The starting design was a 65-residue minibinder whose two helices lay against a largely helical surface of a MerR family transcriptional regulator from Clostridioides difficile.

The target: MEKQYFTTGEFAKLCGISKQTLIFYDKIGIFSPEYKDKNNYRYYSVYQYDTLDILQSLREIGMSLEEIKEYIQNRTPQLCVKMLKEEEKKIREKIKKLRKISSKMQNRINITVEGMSKMNSAEI

The starting binder: MKTKYDKQLEKEAKKYLFVLLDVIDQFVKIFSKDDEYSEEDKKDAKEQFKYLSDSLIDLLKELEN

This is the structural model for those sequences.
């Protein structure tokens, strides 16, 4: 007989995250249990696993919880495409900025090496 | 030539790009099974996911150079 519902602790273990994370997601309304009993114990269904897995992947790429809430609640093909295009743009811009910093650091090193060579020649 | 800073940038960027590619794969699977959307909308979304996946793969290749 396959288990249909999990407590917060059981679901957290299944998904590889903390109980505190699941409770937090419920409190902010991004990911909530299938139902709560009359004692307010949380019960998650096995069918919620894929949704949490996608949520965690989106967090890993740096999406805000507000953006993820919108996508989890309103998953259309068009919204998902739009979201992913925005994330690609962000990473491309980050790479460009970081490469600019690396180029400036290399130019500074080259200037220092040239200055040191000039100073050594003057001393000899 | 690649500096230590450039190698660290490459590692961090590859991690994010692989996660993005995995998310695209998950969306393709979800929408392929969903009967709520027309076959035209599903086809359009799959084409856009493919273009985006190819763009991300090209970016991975750029990072290695």
């Amino acid at each position: 007989m396959e288990k249909q519902y999990f407590t917060t602790g059981e679901f957290a273990k299944l998904c590889g995250i903390s109980k505190q994370t699941l409770i937090f997601y419920d409190k902010i309304g991004i990911f909530s249990p299938e139902y709560k009993d009359k004692n307010n114990y949380r019960y998650y269904s096995v069918y919620q696993y894929d949704t949490l897995d996608i949520l965690q992947s989106l967090r890993e790429i740096g999406m805000s919880l507000e953006e993820i809430k919108e996508y989890i609640q309103n998953r259309t093909p068009q919204l998902c495409v739009k979201m992913l295009k925005e994330e690609e743009k962000k990473i491309r811009e980050k790479i460009k900025k970081l490469r600019k910093i690396s180029s400036k650091m290399q130019n500074r090193i080259n200037i220092t090496v040239e200055g040191m060579s000039k100073m050594n020649s003057a001393e000899i | 030539m690649k500096t230590k800073y450039d190698k660290q940038l490459e590692k961090e960027a590859k991690k994010y790009l692989f996660v993005l590619l995995d998310v695209i794969d998950q969306f393709v699977k979800i929408f392929s099974k969903d009967d709520e959307y027309s076959e035209e909308d599903k086809k359009d979304a799959k084409e856009q996911f493919k273009y985006l996946s190819d763009s991300l793969i090209d970016l991975l290749k750029e990072l290695e150079n």

Its first helix laid hydrophobic side chains on the target's I61, L84 and I91, and its second ran back past the target's V81, E88 and I95. Every structure and binding outcome we will discuss was predicted by computer, not measured. Each variant made swaps in the incumbent, the best binder so far.

The binder bearing Y to F at position 16, D to Y at 22 and L to E at 59 was predicted to engage the target less tightly than the incumbent. No reliable pose emerged. Possibly a charge at 59 suited the target's I95 poorly, where leucine had offered hydrocarbon.

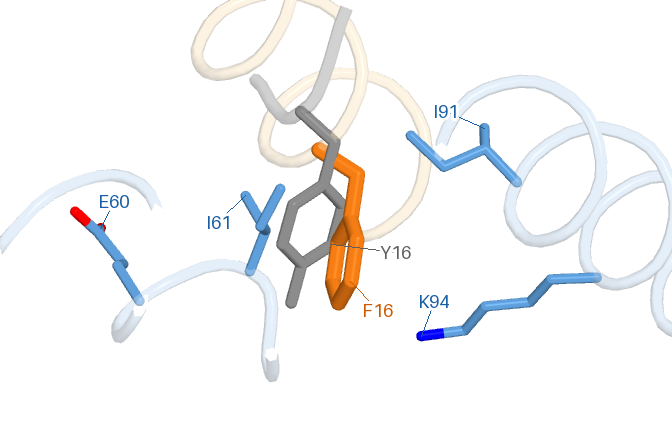
Y to F at 16, old side chain gray and new orange, with target I61 and I91 in blue. Here and below, any dashes link polar atoms that lie close in one sampled model; the text follows the consensus of the predictions, so the two can differ.

Set against the incumbent, the variant with L to M at position 17, L to F at 20 and F to I at 27 showed far inferior predicted binding. It could not be placed with confidence. The original residues had met the target's I91, I61 and L84 respectively, so reshaping all three may have spoiled the fit.

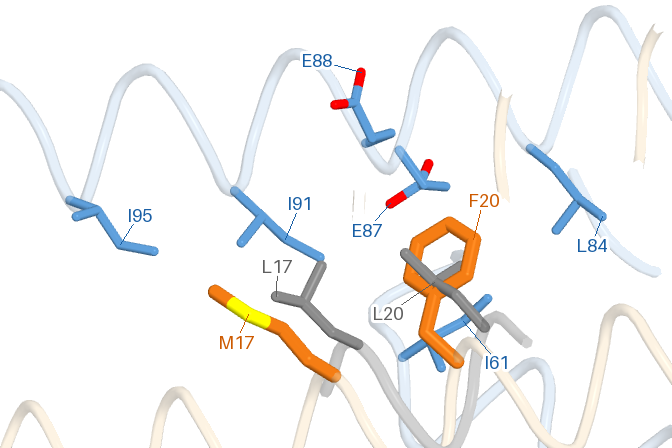
L to F at 20 and L to M at 17, with target I61, E87 and I91.

Next came A to L at position 13, Y to I at 16 and D to V at 41, giving a tighter predicted binder. Alanine had reached only the target's I95, whereas leucine also reached I91 and K94. Isoleucine kept tyrosine's contacts with target I61 and I91, and valine settled on target P77 where aspartate had grazed Q78. The added hydrophobic contact probably outweighed lost hydrogen bonds elsewhere. This became the incumbent.

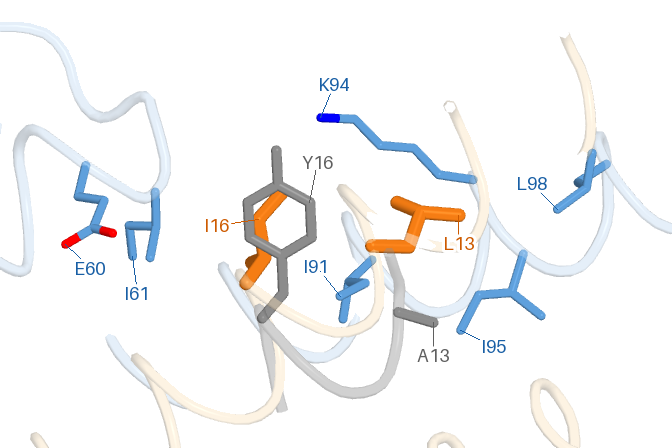
Y to I at 16 and A to L at 13, with target I61, I91, K94 and I95.

With T to V at position 3, L to W at 9 and V to Q at 23, the binder was expected to hold less tightly. Position 3 stayed on the target's M105, but tryptophan only brushed L98, where leucine had rested. Glutamine left target L58 for I54 and a hydrogen bond to S57, perhaps a poor exchange for nonpolar packing.

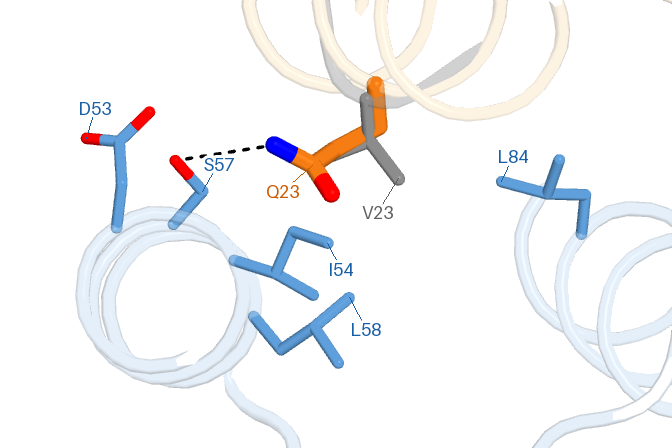
V to Q at 23, with target I54, S57 and L58.

For V to K at position 19, F to Y at 27, F to K at 31 and S to W at 55, computed binding was far inferior. The pose was uncertain. Plausibly, the lysines brought charge to nonpolar contacts at the target's I61 and P77, while tryptophan forfeited serine's hydrogen bonds to target E88 and R92.

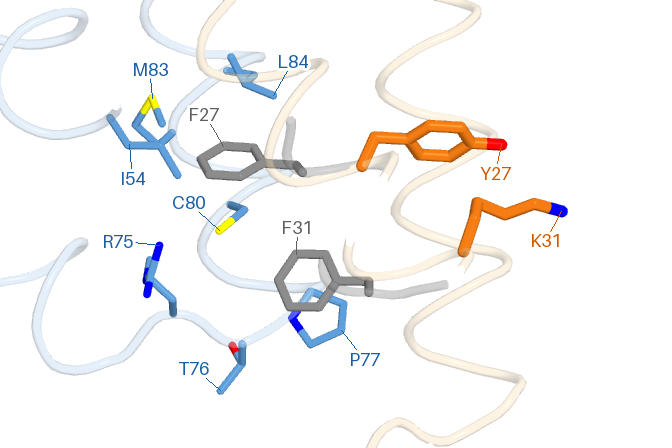
F to Y at 27 and F to K at 31, laid onto the incumbent's pose, with target P77, C80 and L84.

Swapping V to I at position 19, I to E at 30 and E to I at 62 produced a tighter modelled binder. The larger I19 added the target's E60 to its contacts with S57 and I61. E30 formed a salt bridge with target R75, which isoleucine had scarcely reached, while position 62 lost a backbone hydrogen bond to target R99. Better packing and charge pairing may both have helped, and all three swaps were kept.

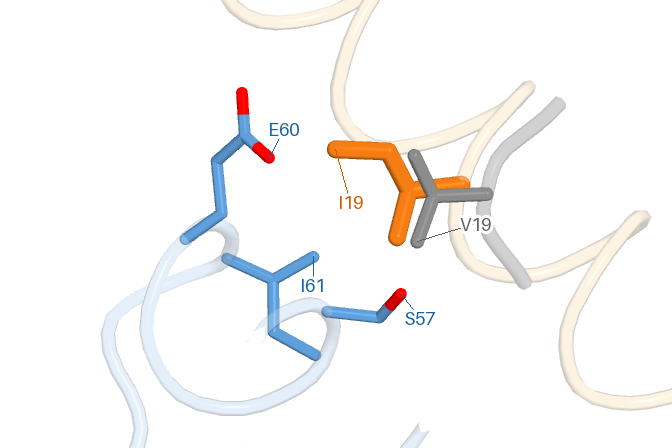
V to I at 19, with target S57, E60 and I61.

The binder carrying K to N at position 2, L to I at 20, Q to R at 26 and F to Y at 27 was predicted to bind about as tightly as the incumbent, which stayed. Arginine turned a hydrogen bond with the target's D53 into a salt bridge, tyrosine hydrogen-bonded to target Y71, and asparagine removed a like charge near target R99. Losses, including position 20's contact with target E87, may have cancelled these gains.

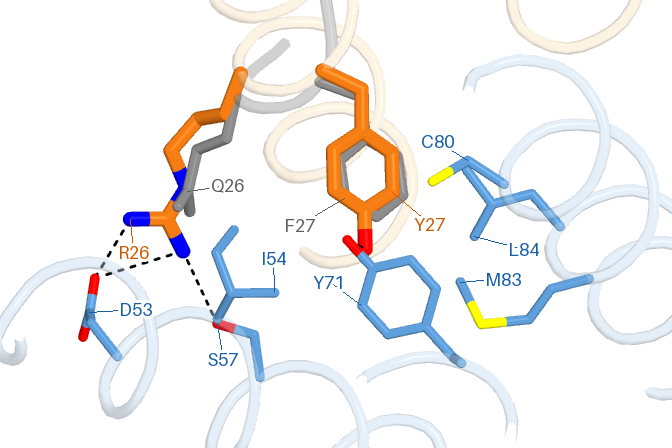
F to Y at 27 and Q to R at 26, with target D53, Y71 and C80.

The variant with D to I at position 6, S to P at 38 and F to L at 49 was indistinguishable in predicted binding and was set aside. I6 rested on the target's L98 and M105, which aspartate had only skimmed, and position 38 stayed clear of the target. L49 kept target V81 but lost C80 and L84, perhaps offsetting the gain.

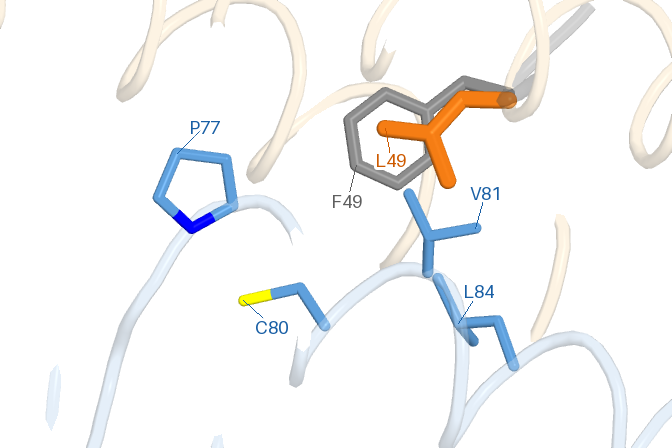
F to L at 49, with target C80, V81 and L84.

Then came I to W at position 24, F to K at 27, Y to F at 37 and Q to D at 48, a far looser binder in the prediction. No dependable pose was found. Both I24 and F27 had touched the target's L84, so added bulk and a buried charge there are reasonable suspects.

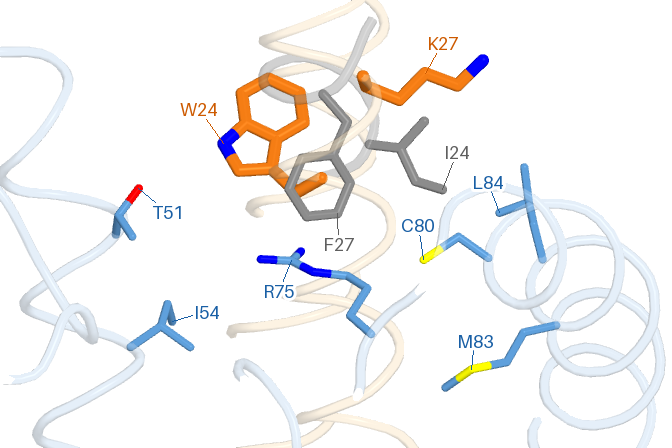
F to K at 27 and I to W at 24, with target C80, M83 and L84.

Bearing I to L at position 19, I to Y at 24, F to Y at 31 and L to F at 52, the binder was computed to engage far less tightly. Its placement was unresolved, though new rings at 24 and 52 might have crowded the target's L84, which both original residues contacted.

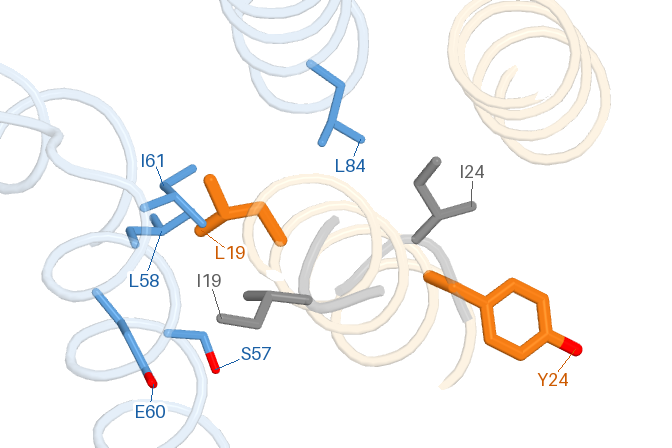
I to L at 19 and I to Y at 24, laid onto the incumbent's pose, with target I61 and L84.

The variant with D to I at position 6, D to H at 22, F to L at 27 and Y to W at 37 showed superior predicted binding and became the incumbent. I6 again covered the target's L98 and M105. Histidine replaced a like-charge encounter with target D53 by a hydrogen bond, and tryptophan extended from target P77 to T76. These gains presumably outweighed the shorter reach of L27, which kept only target C80.

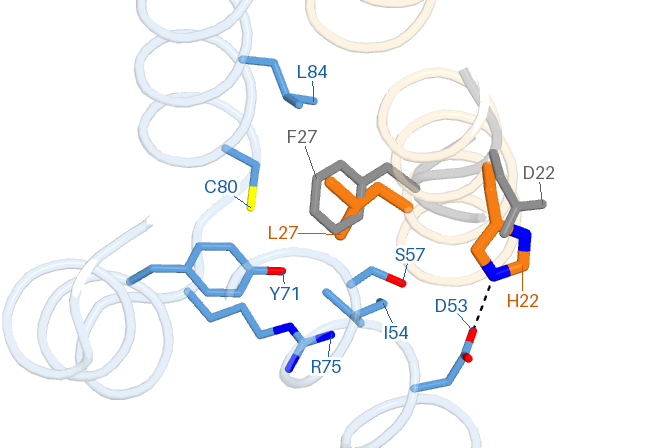
F to L at 27 and D to H at 22, with target D53, C80 and L84.

Changing L to T at position 20, Q to E at 26 and L to A at 63 gave a looser predicted binder. Threonine lost leucine's firm contact with the target's I61 and E87, alanine fell short of target I95, and glutamate put negative charge near target D50. Any of these could have contributed.

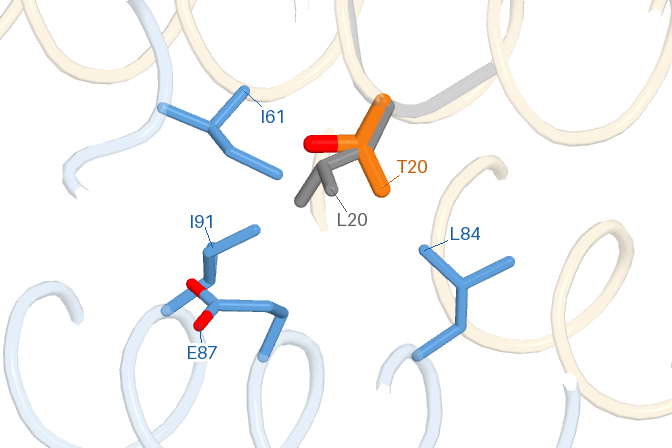
L to T at 20, with target I61, L84, E87 and I91.

With I to F at position 19, W to F at 37 and Q to D at 48, the binder was expected to hold about as tightly as the incumbent, which remained. Both phenylalanines kept their predecessors' partners. Aspartate still touched the target's V81 but lost glutamine's hydrogen bond to K85, suggesting that bond was dispensable.

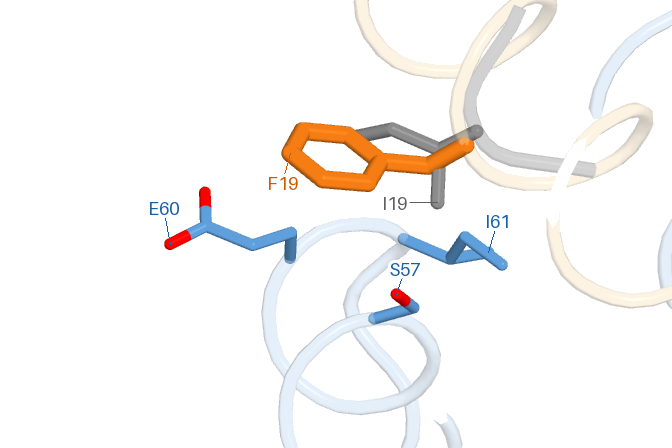
I to F at 19, with target S57, E60 and I61.

For I to M at position 19, F to L at 49 and L to P at 59, modelled binding was far inferior. Methionine preserved isoleucine's contacts, but L49 again gave up the target's C80 and L84, and P59 lost target I95. Proline lacks a backbone amide hydrogen, so it may also have disturbed the binder's second helix.

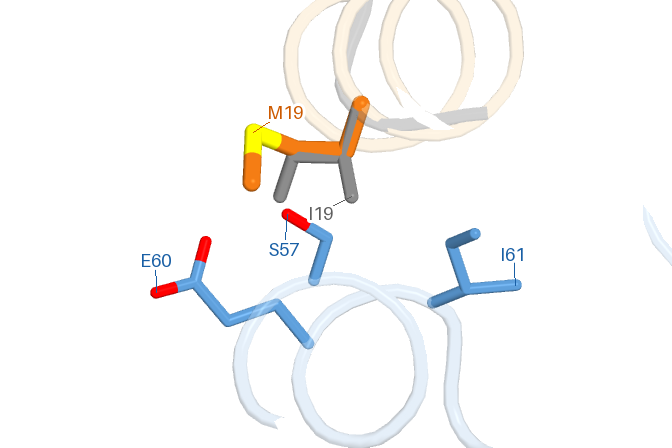
I to M at 19, with target S57, E60 and I61.

The swaps E to A at position 10, K to M at 15, F to T at 31 and W to E at 37 yielded a far looser predicted binder. Without a trustworthy pose, we can only infer why. Methionine could not keep lysine's salt bridge to the target's E60, and both aromatics covering target T76 and P77 were gone.

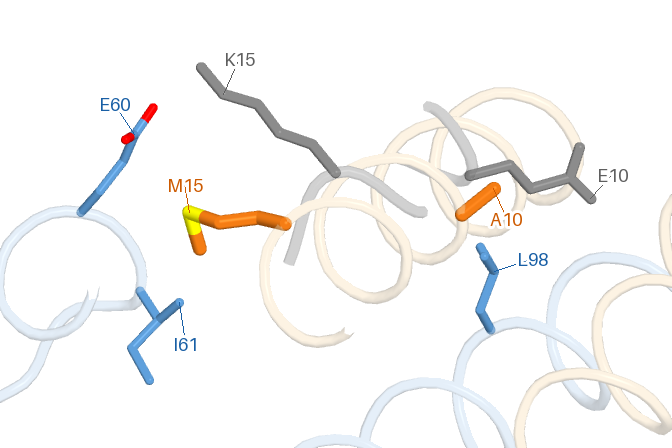
K to M at 15 and E to A at 10, laid onto the incumbent's pose, with target E60 and L98.

The binder bearing I to V at position 6, I to F at 19, L to V at 20 and L to I at 59 was predicted to engage less tightly. V6 touched the target's S102 instead of L98 and M105, and V20 lost target E87. Since F19 kept its contacts and I59 added target I91, the shortened side chains seemed the likelier cause.

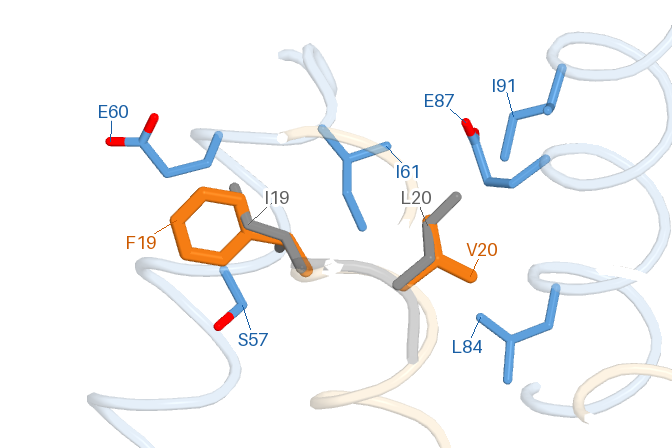
I to F at 19 and L to V at 20, with target E60, I61 and E87.

Against the incumbent, the variant with M to V at position 1, I to V at 19 and S to Y at 55 had inferior computed binding. V1 let go of the target's Q106 and I109, and V19 lost target E60. Tyrosine still leaned on target E88 but lacked serine's hydrogen bonds to it and R92. Each loss may have mattered.

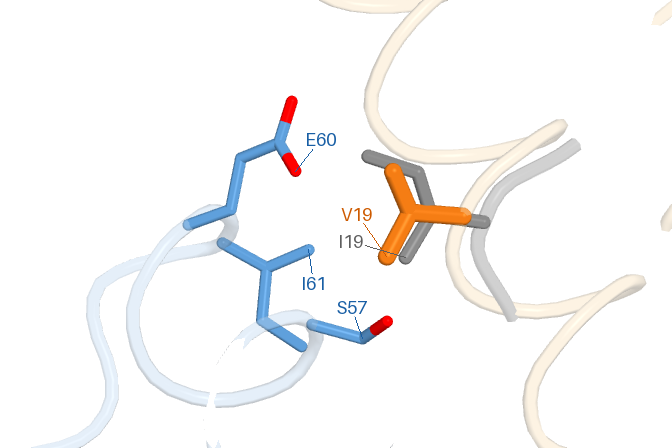
I to V at 19, with target S57, E60 and I61.

The best design overall therefore carried I6, L13, I16, I19, H22, L27, E30, W37, V41 and I62, and was predicted to bind far better than the start.

Its sequence: MKTKYIKQLEKELKKILFILLHVIDQLVKEFSKDDEWSEEVKKDAKEQFKYLSDSLIDLLKILEN

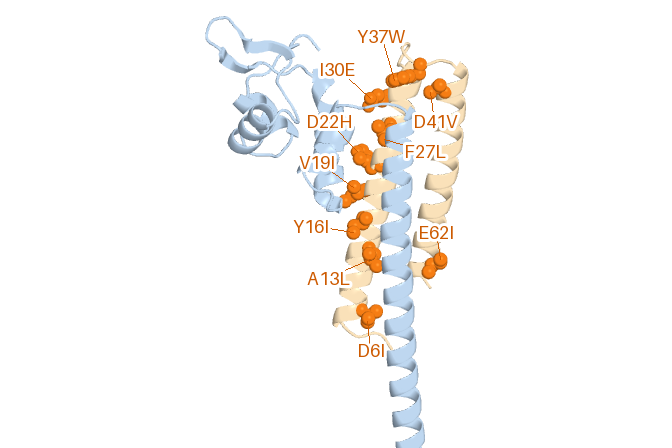
The final complex, target pale blue and binder pale orange, with side chains changed from the start as orange spheres.

So what does this target want? Swaps always came in groups, so lessons about single positions are inferences. The predictions favored a long hydrophobic face on the binder: I6 and L13 against the target's stretch from I91 to M105, aliphatic residues at 16, 19 and 20 around target I61, and I24, F49 and L52 on target L84. They favored F31 and an aromatic at 37 over target P77, and leucine at 59 on target I95. Position 19 also tolerated phenylalanine, and 27 could accommodate leucine, phenylalanine or tyrosine. Among polar contacts, they favored binder K15, H22 and E30 opposite target E60, D53 and R75 respectively, with a small hydrogen-bonding serine at 55 for target E88 and R92.

The predictions went against variants that put charges into the hydrophobic face, shortened L20, replaced F31, placed bulky rings at 24 or 55, brought an acid near target D50, or set proline within the second helix.